# Substitutions in a minibinder against an Omp16-like lipoprotein

The target is the outer membrane lipoprotein Omp16-like protein from Bacteroidota.

Target sequence: MKTSLFQTAALSLALVATGVNAYHTAPAIAAISKAKNLKNTDAEAAVIDRLEYDFAKATIRDDYYQDLDQLASTIVNEKYAISLRGHADSIGNYVANWKLSDKRALEVKEYLVQKGVDEKRIVTTPYGSTEPIATNKTPEGRQKNRRVEVKLRKLNE

Starting binder sequence: MSEKEEDKIVAFYVEEGKGFIKQLLPRIKSLSGSSKKIPYSDAKEILELLEIIREALDRRSKNGDVSTVKKMKRELIEIIIEVLRKN

The predicted pose of the binder on its target:
């Protein structure tokens, strides 16, 4: 039973992963290096660079919607791709925090799509509690860690 | 959408995919660490984490260039094989 469960899960993931092309192509390597060099520039291009969340919630706070509307317009009009990186504080179950961080990023994506952004331009990525930007030992630090980070990539040159 | 814009989106997907896999890998390796049997609760956690990765990759395949998603899935398979090899 235990071995069968692992083999079933591995087979499912193998089937999902079949047909994958080369990951280490020259364009991918160049883009990774360029992204590091443009990190600060990408942050400056965004109208909003992160959304914060209440404990254990993925609900977008009401005061972000005006900024998200402007972000959607910017993405459409100025031809950006956008990364939404979901994060949690360290309180609670480790896997649950990965799921929560995924939901946070996905809800922002769903709103942007509703506002006209092409789904192909949006990448959501969960990080769980693995990427804190402040201490998890204080409520203020945990508030900063409960976030979705916004990163833009300009598509036209 | 131009081919140049598609290439930039593909590179973006690859960059983001590498990032979150690198954060997950140490946890999966820690839970699978010894050559001995993996406790049931640790095996369950590994499977749940792999499912999160699978769902994230499926969303990329649905919305993006299939070639980049295929490469990221291949790297994930190597991680899974490593975990299975130790059980």
């Amino acid at each position: 039973m235990k071995t069968s469960l692992f083999q079933t899960a591995a087979l499912s993931l193998a089937l999902v992963a079949t047909g994958v092309n080369a990951y280490h192509t020259a364009p991918a390597i160049a883009a990774i290096s360029k992204a590091k060099n443009l990190k600060n520039t990408d942050a400056e291009a965004a109208v909003i660079d992160r959304l914060e969340y209440d404990f254990a919630k993925a609900t977008i706070r009401d005061d972000y919607y005006q900024d998200l509307d402007q972000l959607a317009s910017t993405i459409v009009n100025e031809k950006y791709a956008i990364s939404l990186r979901g994060h949690a504080d360290s309180i609670g179950n480790y896997v649950a925090n990965w799921k929560l961080s995924d939901k946070r990023a996905l809800e922002v994506k769903e709103y942007l799509v509703q506002k006209g952004v092409d789904e192909k331009r949006i990448v959501t990525t969960p990080y769980g509690s693995t990427e804190p930007i402040a201490t998890n030992k204080t409520p203020e630090g945990r508030q900063k860690n409960r976030r979705v980070e916004v990163k833009l990539r300009k598509l036209n040159e | 959408m131009s081919e140049k814009e598609e290439d930039k989106i593909v590179a973006f997907y690859v960059e983001e995919g590498k990032g979150f896999i690198k954060q997950l890998l140490p946890r999966i390796k820690s839970l699978s660490g010894s050559s001995k049997k993996i406790p049931y609760s640790d095996a369950k956690e590994i499977l749940e984490l792999l499912e999160i990765i699978r769902e994230a990759l499926d969303r990329r395949s649905k919305n993006g260039d299939v070639s980049t998603v295929k490469k990221m899935k291949r790297e994930l398979i190597e991680i899974i094989i490593e975990v299975l090899r130790k059980n």

All structures and binding outcomes here come from computation, and none has been measured.

## Design 1: V66L and K73M

The starting binder is the first working design. In its helix 3, V66 has no lasting target contact, while K73 rests against target A17. Should V66L with K73M be considered a gain-of-binding variant?

No, it is predicted to lose binding, so neither substitution is kept. The binder repositions, L66 still finds no partner, and M73 only grazes target A14. Their separate effects are unknown.

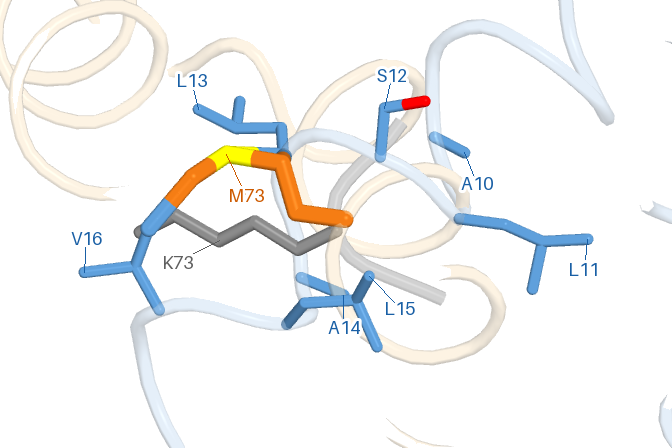
K73M near target L13, A14 and V16, with the old side chain in gray, the new in orange and target residues in blue. Only one of the repeated predictions is pictured each time, with dashes for its possible hydrogen bonds; a bond that most other predictions lack is treated as absent in the text.

## Design 2: R27E

Binder R27, in helix 1, lies against target Y94. Is R27E bad news for binding?

Yes, predicted binding weakens, and R27 stays. E27 meets target T130 instead, and as the binder moves, its L49 loses target Y94 and its L31 picks it up. A long, positive arginine probably suits that aromatic ring better than a shorter, negative glutamate.

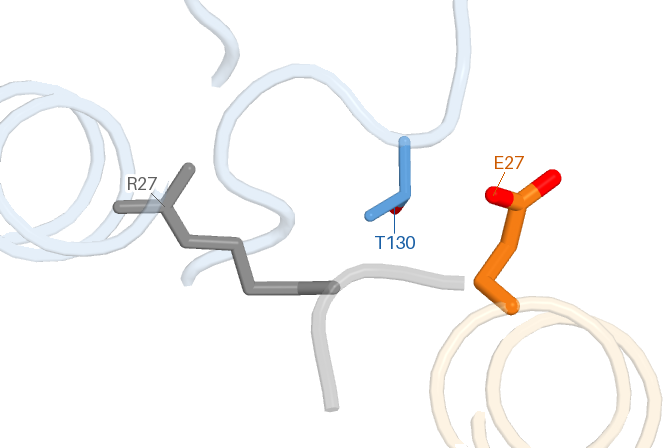
R27E beside target T130.

## Design 3: Q23T

Binder Q23, in helix 1, touches target Y127 and hydrogen-bonds to target E131. What does Q23T mean for predicted binding?

Decline. The binder shifts, and T23 touches only target T130. Threonine seems too short to reach E131 as glutamine's amide does. Q23 stays.

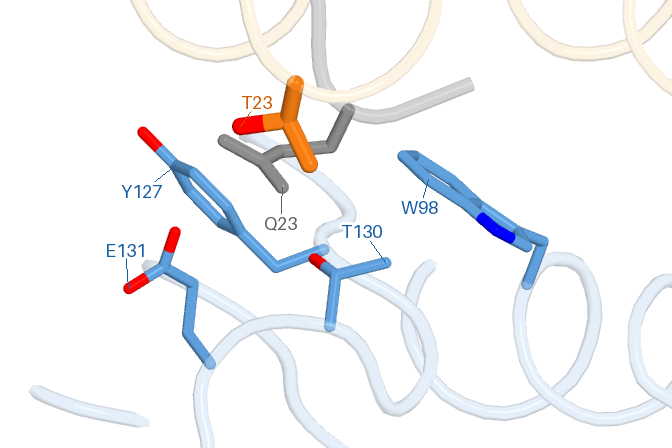
Q23T among target W98, Y127, T130 and E131.

## Design 4: Y13F and K73M

Binder Y13, in helix 1, touches target V123 and hydrogen-bonds to the backbone of target K120. Binder K73 rests against target A17. Is Y13F with K73M expected to increase affinity?

Yes, a large increase is expected, and this becomes the working design. The binder resettles, with F13 lying along target K120, R121, I122 and V123, and M73 against target L13, V16 and A17. Binder E16 gains a salt bridge to target K151. Shedding the hydroxyl may let the ring nestle closer, while methionine suits nonpolar neighbors. Neither substitution is tested alone, so the credit belongs to the pair.

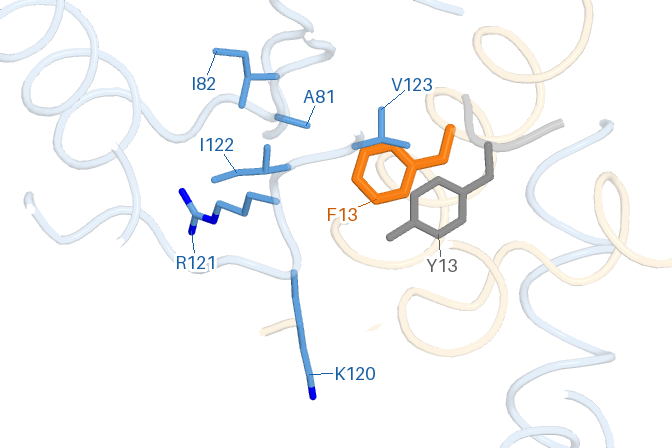
Y13F beside target A81, I82 and K120 through V123.

## Design 5: V83T

Binder V83, in helix 3, touches target F6. What does V83T do to affinity?

It reduces predicted affinity, so V83 stays. T83 holds no target contact, and binder M73 loses target L13. Trading a methyl for a hydroxyl may disturb a nonpolar spot or weaken the helix.

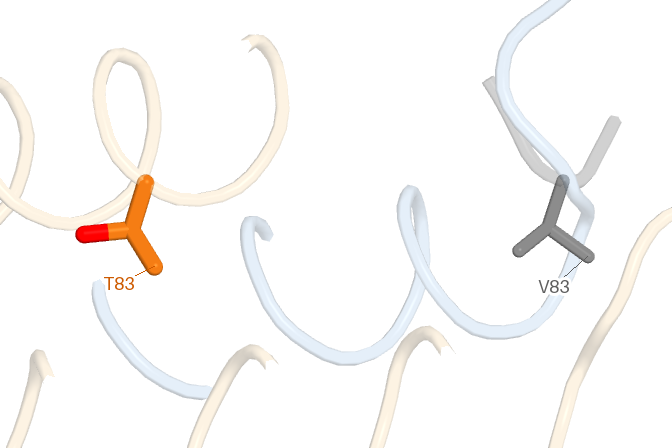
V83T, with no target residue close enough to draw.

## Design 6: L24M

Binder L24, in helix 1, leans on target W98. Say we engineer in L24M: gain, loss or no real change?

A predicted gain, and M24 joins the working design. It also leans on W98, and its flexible, sulfur-containing chain may fit the ring better than branched leucine. The gain comes despite binder Q23, V69 and V83 losing target W98, V20 and F6 respectively, which suggests those contacts are dispensable.

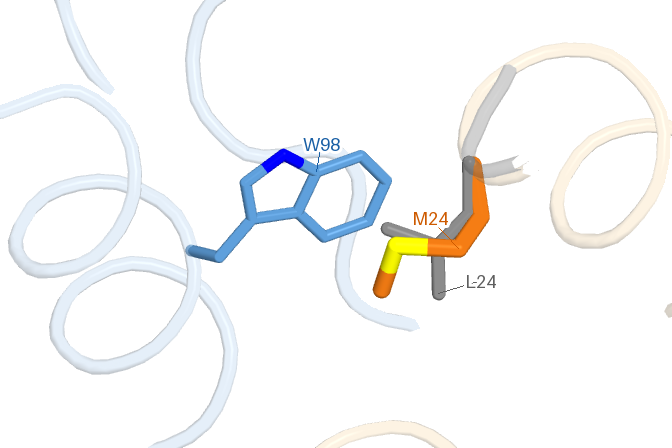
L24M against target W98.

## Design 7: L50A and V66L

Neither binder L50, in helix 2, nor V66, in helix 3, steadily touches the working design's target. Is L50A with V66L a gain-of-binding variant?

No, it is predicted to lose much binding, and both are dropped. The binder moves, A50 has no partner, and L66 merely brushes target I29 and I32. The changed side-chain sizes may upset packing between the binder's helices.

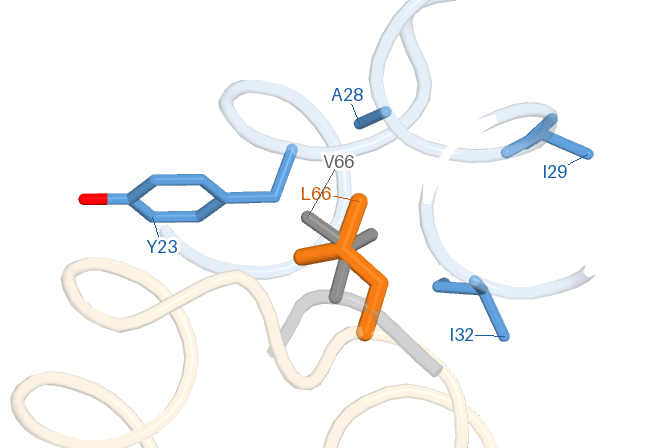
V66L near target Y23, A28, I29 and I32.

## Design 8: R27Y and R54I

Binder R27 lies against target Y94, while R54, in helix 2, now lacks a regular partner. Would R27Y with R54I be bad news for binding?

Yes, very bad news in the prediction, so both arginines stay. Y27 still meets Y94 and I54 stays clear of the target, but binder E45 and E48 lose target V95. Touching Y94 is apparently not enough, though either substitution could be responsible.

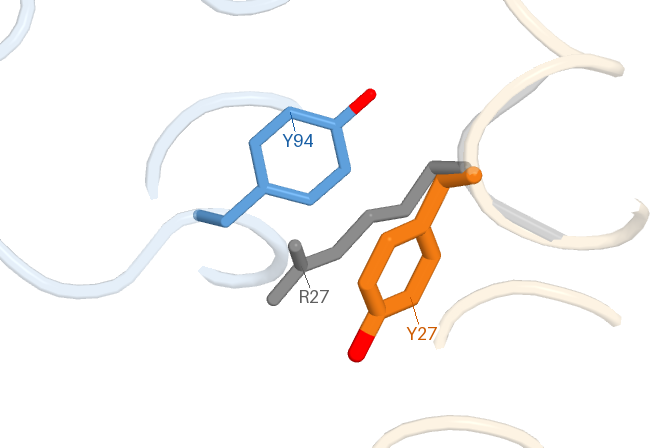
R27Y beside target Y94.

## Design 9: R27Y and V66L

The original residues are again binder R27, against target Y94, and V66, without a partner. What verdict describes predicted binding after R27Y with V66L?

Decline, and a steep one, so neither is kept. The binder shifts, Y27 hardly reaches Y94, and L66 remains unengaged. Binder E48 gains a salt bridge to target K99 but loses target V95. Every design with either substitution has fared worse, though neither has been isolated.

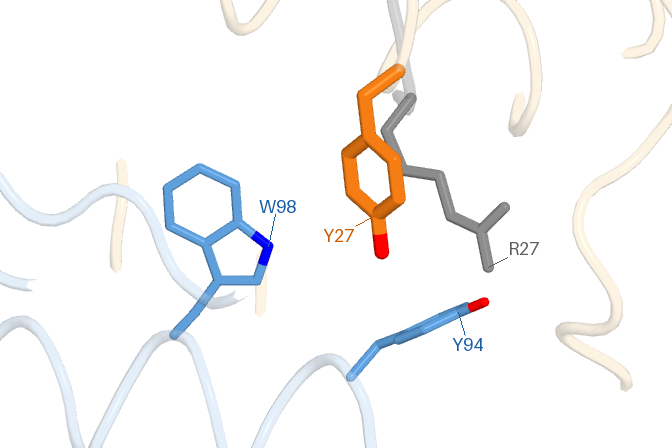
R27Y near target Y94 and W98.

## Design 10: I81Y

Binder I81, in helix 3, makes no consistent target contact. Is I81Y expected to increase affinity?

No, a large decrease is expected, and I81 stays. Y81 does not engage the target either, and contacts gained elsewhere do not explain the loss. The bulky ring may fit poorly within the binder.

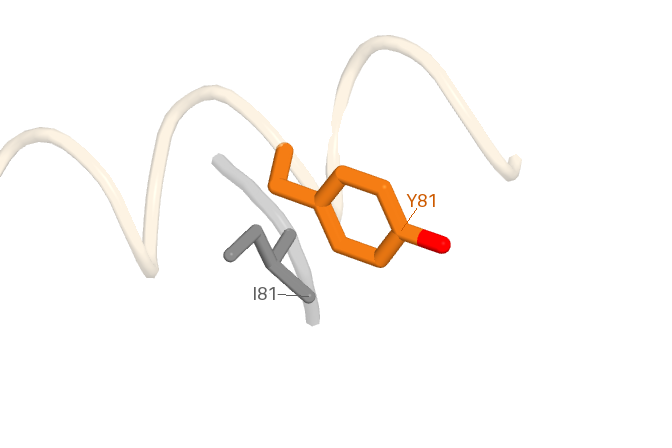
I81Y, with no target residue close enough to draw.

## Design 11: G33A

Binder G33, in helix 1, has no regular target partner. What does G33A do to affinity?

It leaves predicted affinity about the same, and G33 stays. A33 also remains out of contact, so there is probably room for a methyl but little to gain from it.

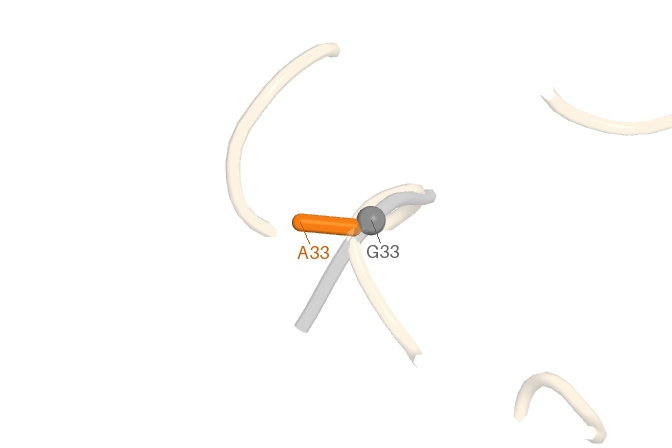
G33A, with no target residue within drawing range.

## Design 12: V10I and L76F

Binder V10, in helix 1, and L76, in helix 3, both lack lasting target contacts. Say we introduce V10I and L76F: gain, loss or no real change?

A large predicted loss, and both are discarded. Neither new residue engages the target, so contacts offer no explanation. One or both larger side chains may crowd the binder's interior.

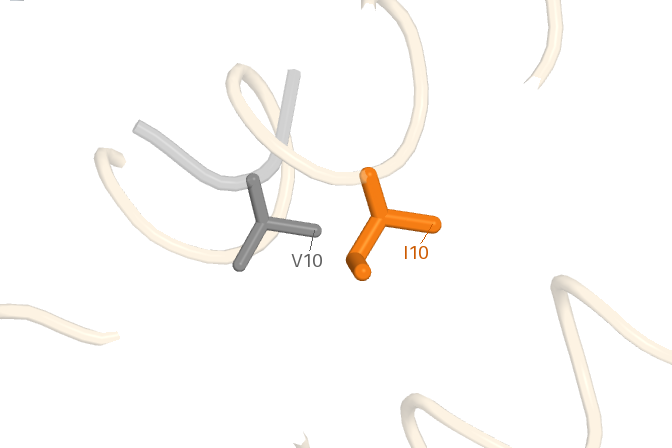
V10I, with no target residue near enough to show.

## Design 13: E5N and L49F

Binder E5, in helix 1, forms a salt bridge with target K79. Binder L49, in helix 2, sits against target Y94, V95 and W98. Should E5N with L49F count as a gain-of-binding variant?

No, predicted binding falls sharply, and neither is kept. The binder shifts, neutral N5 trades the salt bridge for contact with target L155, and F49 keeps leucine's partners. The lost charge pair, the bulkier ring or both may be responsible.

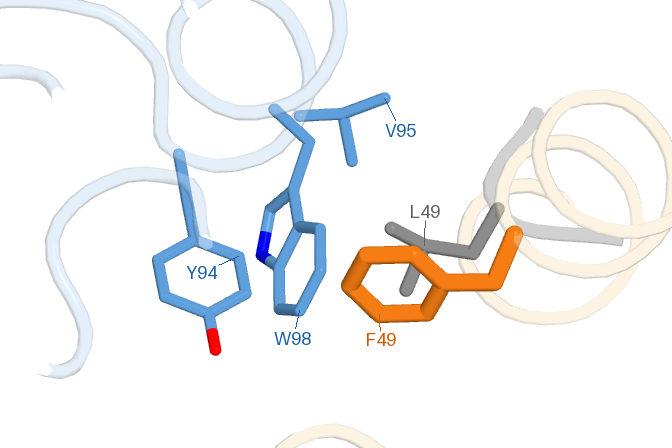
L49F against target Y94, V95 and W98.

## Design 14: K8E

Binder K8, in helix 1, touches target L155. Is K8E bad news for binding?

No, the prediction is neither good nor bad, and K8 stays. E8 instead hydrogen-bonds to the backbone of target N156. This spot beside the target's tail seems to accept either charge.

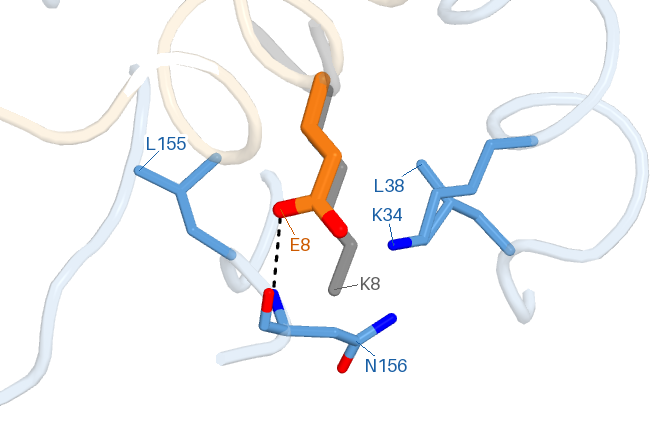
K8E near target K34, L38, L155 and N156.

## Design 15: G19A and R60K

Binder G19, in helix 1, just brushes target Y127, and R60, in helix 2, hydrogen-bonds to target T125. How does predicted binding respond to G19A with R60K?

Decline, by a wide margin, so both are dropped. A19 grazes target R85 and Y127, and K60 loses the hydrogen bond. The binder moves, with its L49 leaving target V95 and its I52 leaving target K99. Lysine may lack arginine's reach, or the added methyl may nudge helix 1 away.

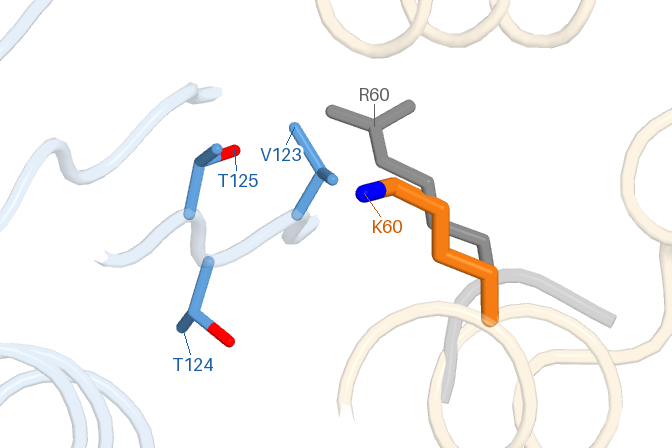
R60K near target V123, T124 and T125.

## The final design

Design 6 is the best overall, carrying Y13F, L24M and K73M. It is predicted to bind far better than the start, with a confidently modelled interface.

Final binder sequence: MSEKEEDKIVAFFVEEGKGFIKQMLPRIKSLSGSSKKIPYSDAKEILELLEIIREALDRRSKNGDVSTVKKMMRELIEIIIEVLRKN

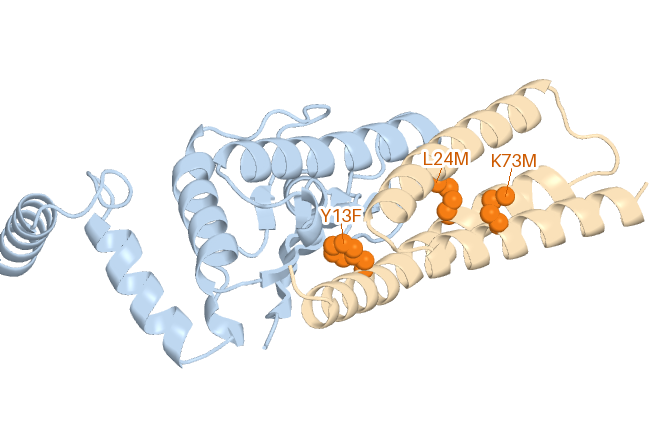
The final complex, with the target in pale blue, the binder in pale orange and the changed side chains as orange spheres.

## What this target wants

The predictions favor nonpolar side chains on binder helices 1 and 2. Binder F12 covers target A81 through S83, and F13 lies along target K120 through V123. Binder F20, M24 and L49 surround target W98. Methionine at 24 is a gain by itself, while F13 is supported only together with M73, which has no steady contact in the final model.

Around these, the predictions favor long polar side chains: binder Q23 for target E131, R27 for target Y94 and, less certainly, R60 for target T125. The modelled salt bridges join binder E5 to target K79, E15 to target R153, E16 to target R85 and K151, and R59 to target D102. Binder positions 8 and 33 tolerate the changes tried.

The predictions argue against threonine at binder positions 23 or 83, glutamate at 27 and tyrosine at 81. Designs with larger side chains at 10, 66 or 76 also fare worse, though only in pairs, so a position without target contacts should not be assumed free to change.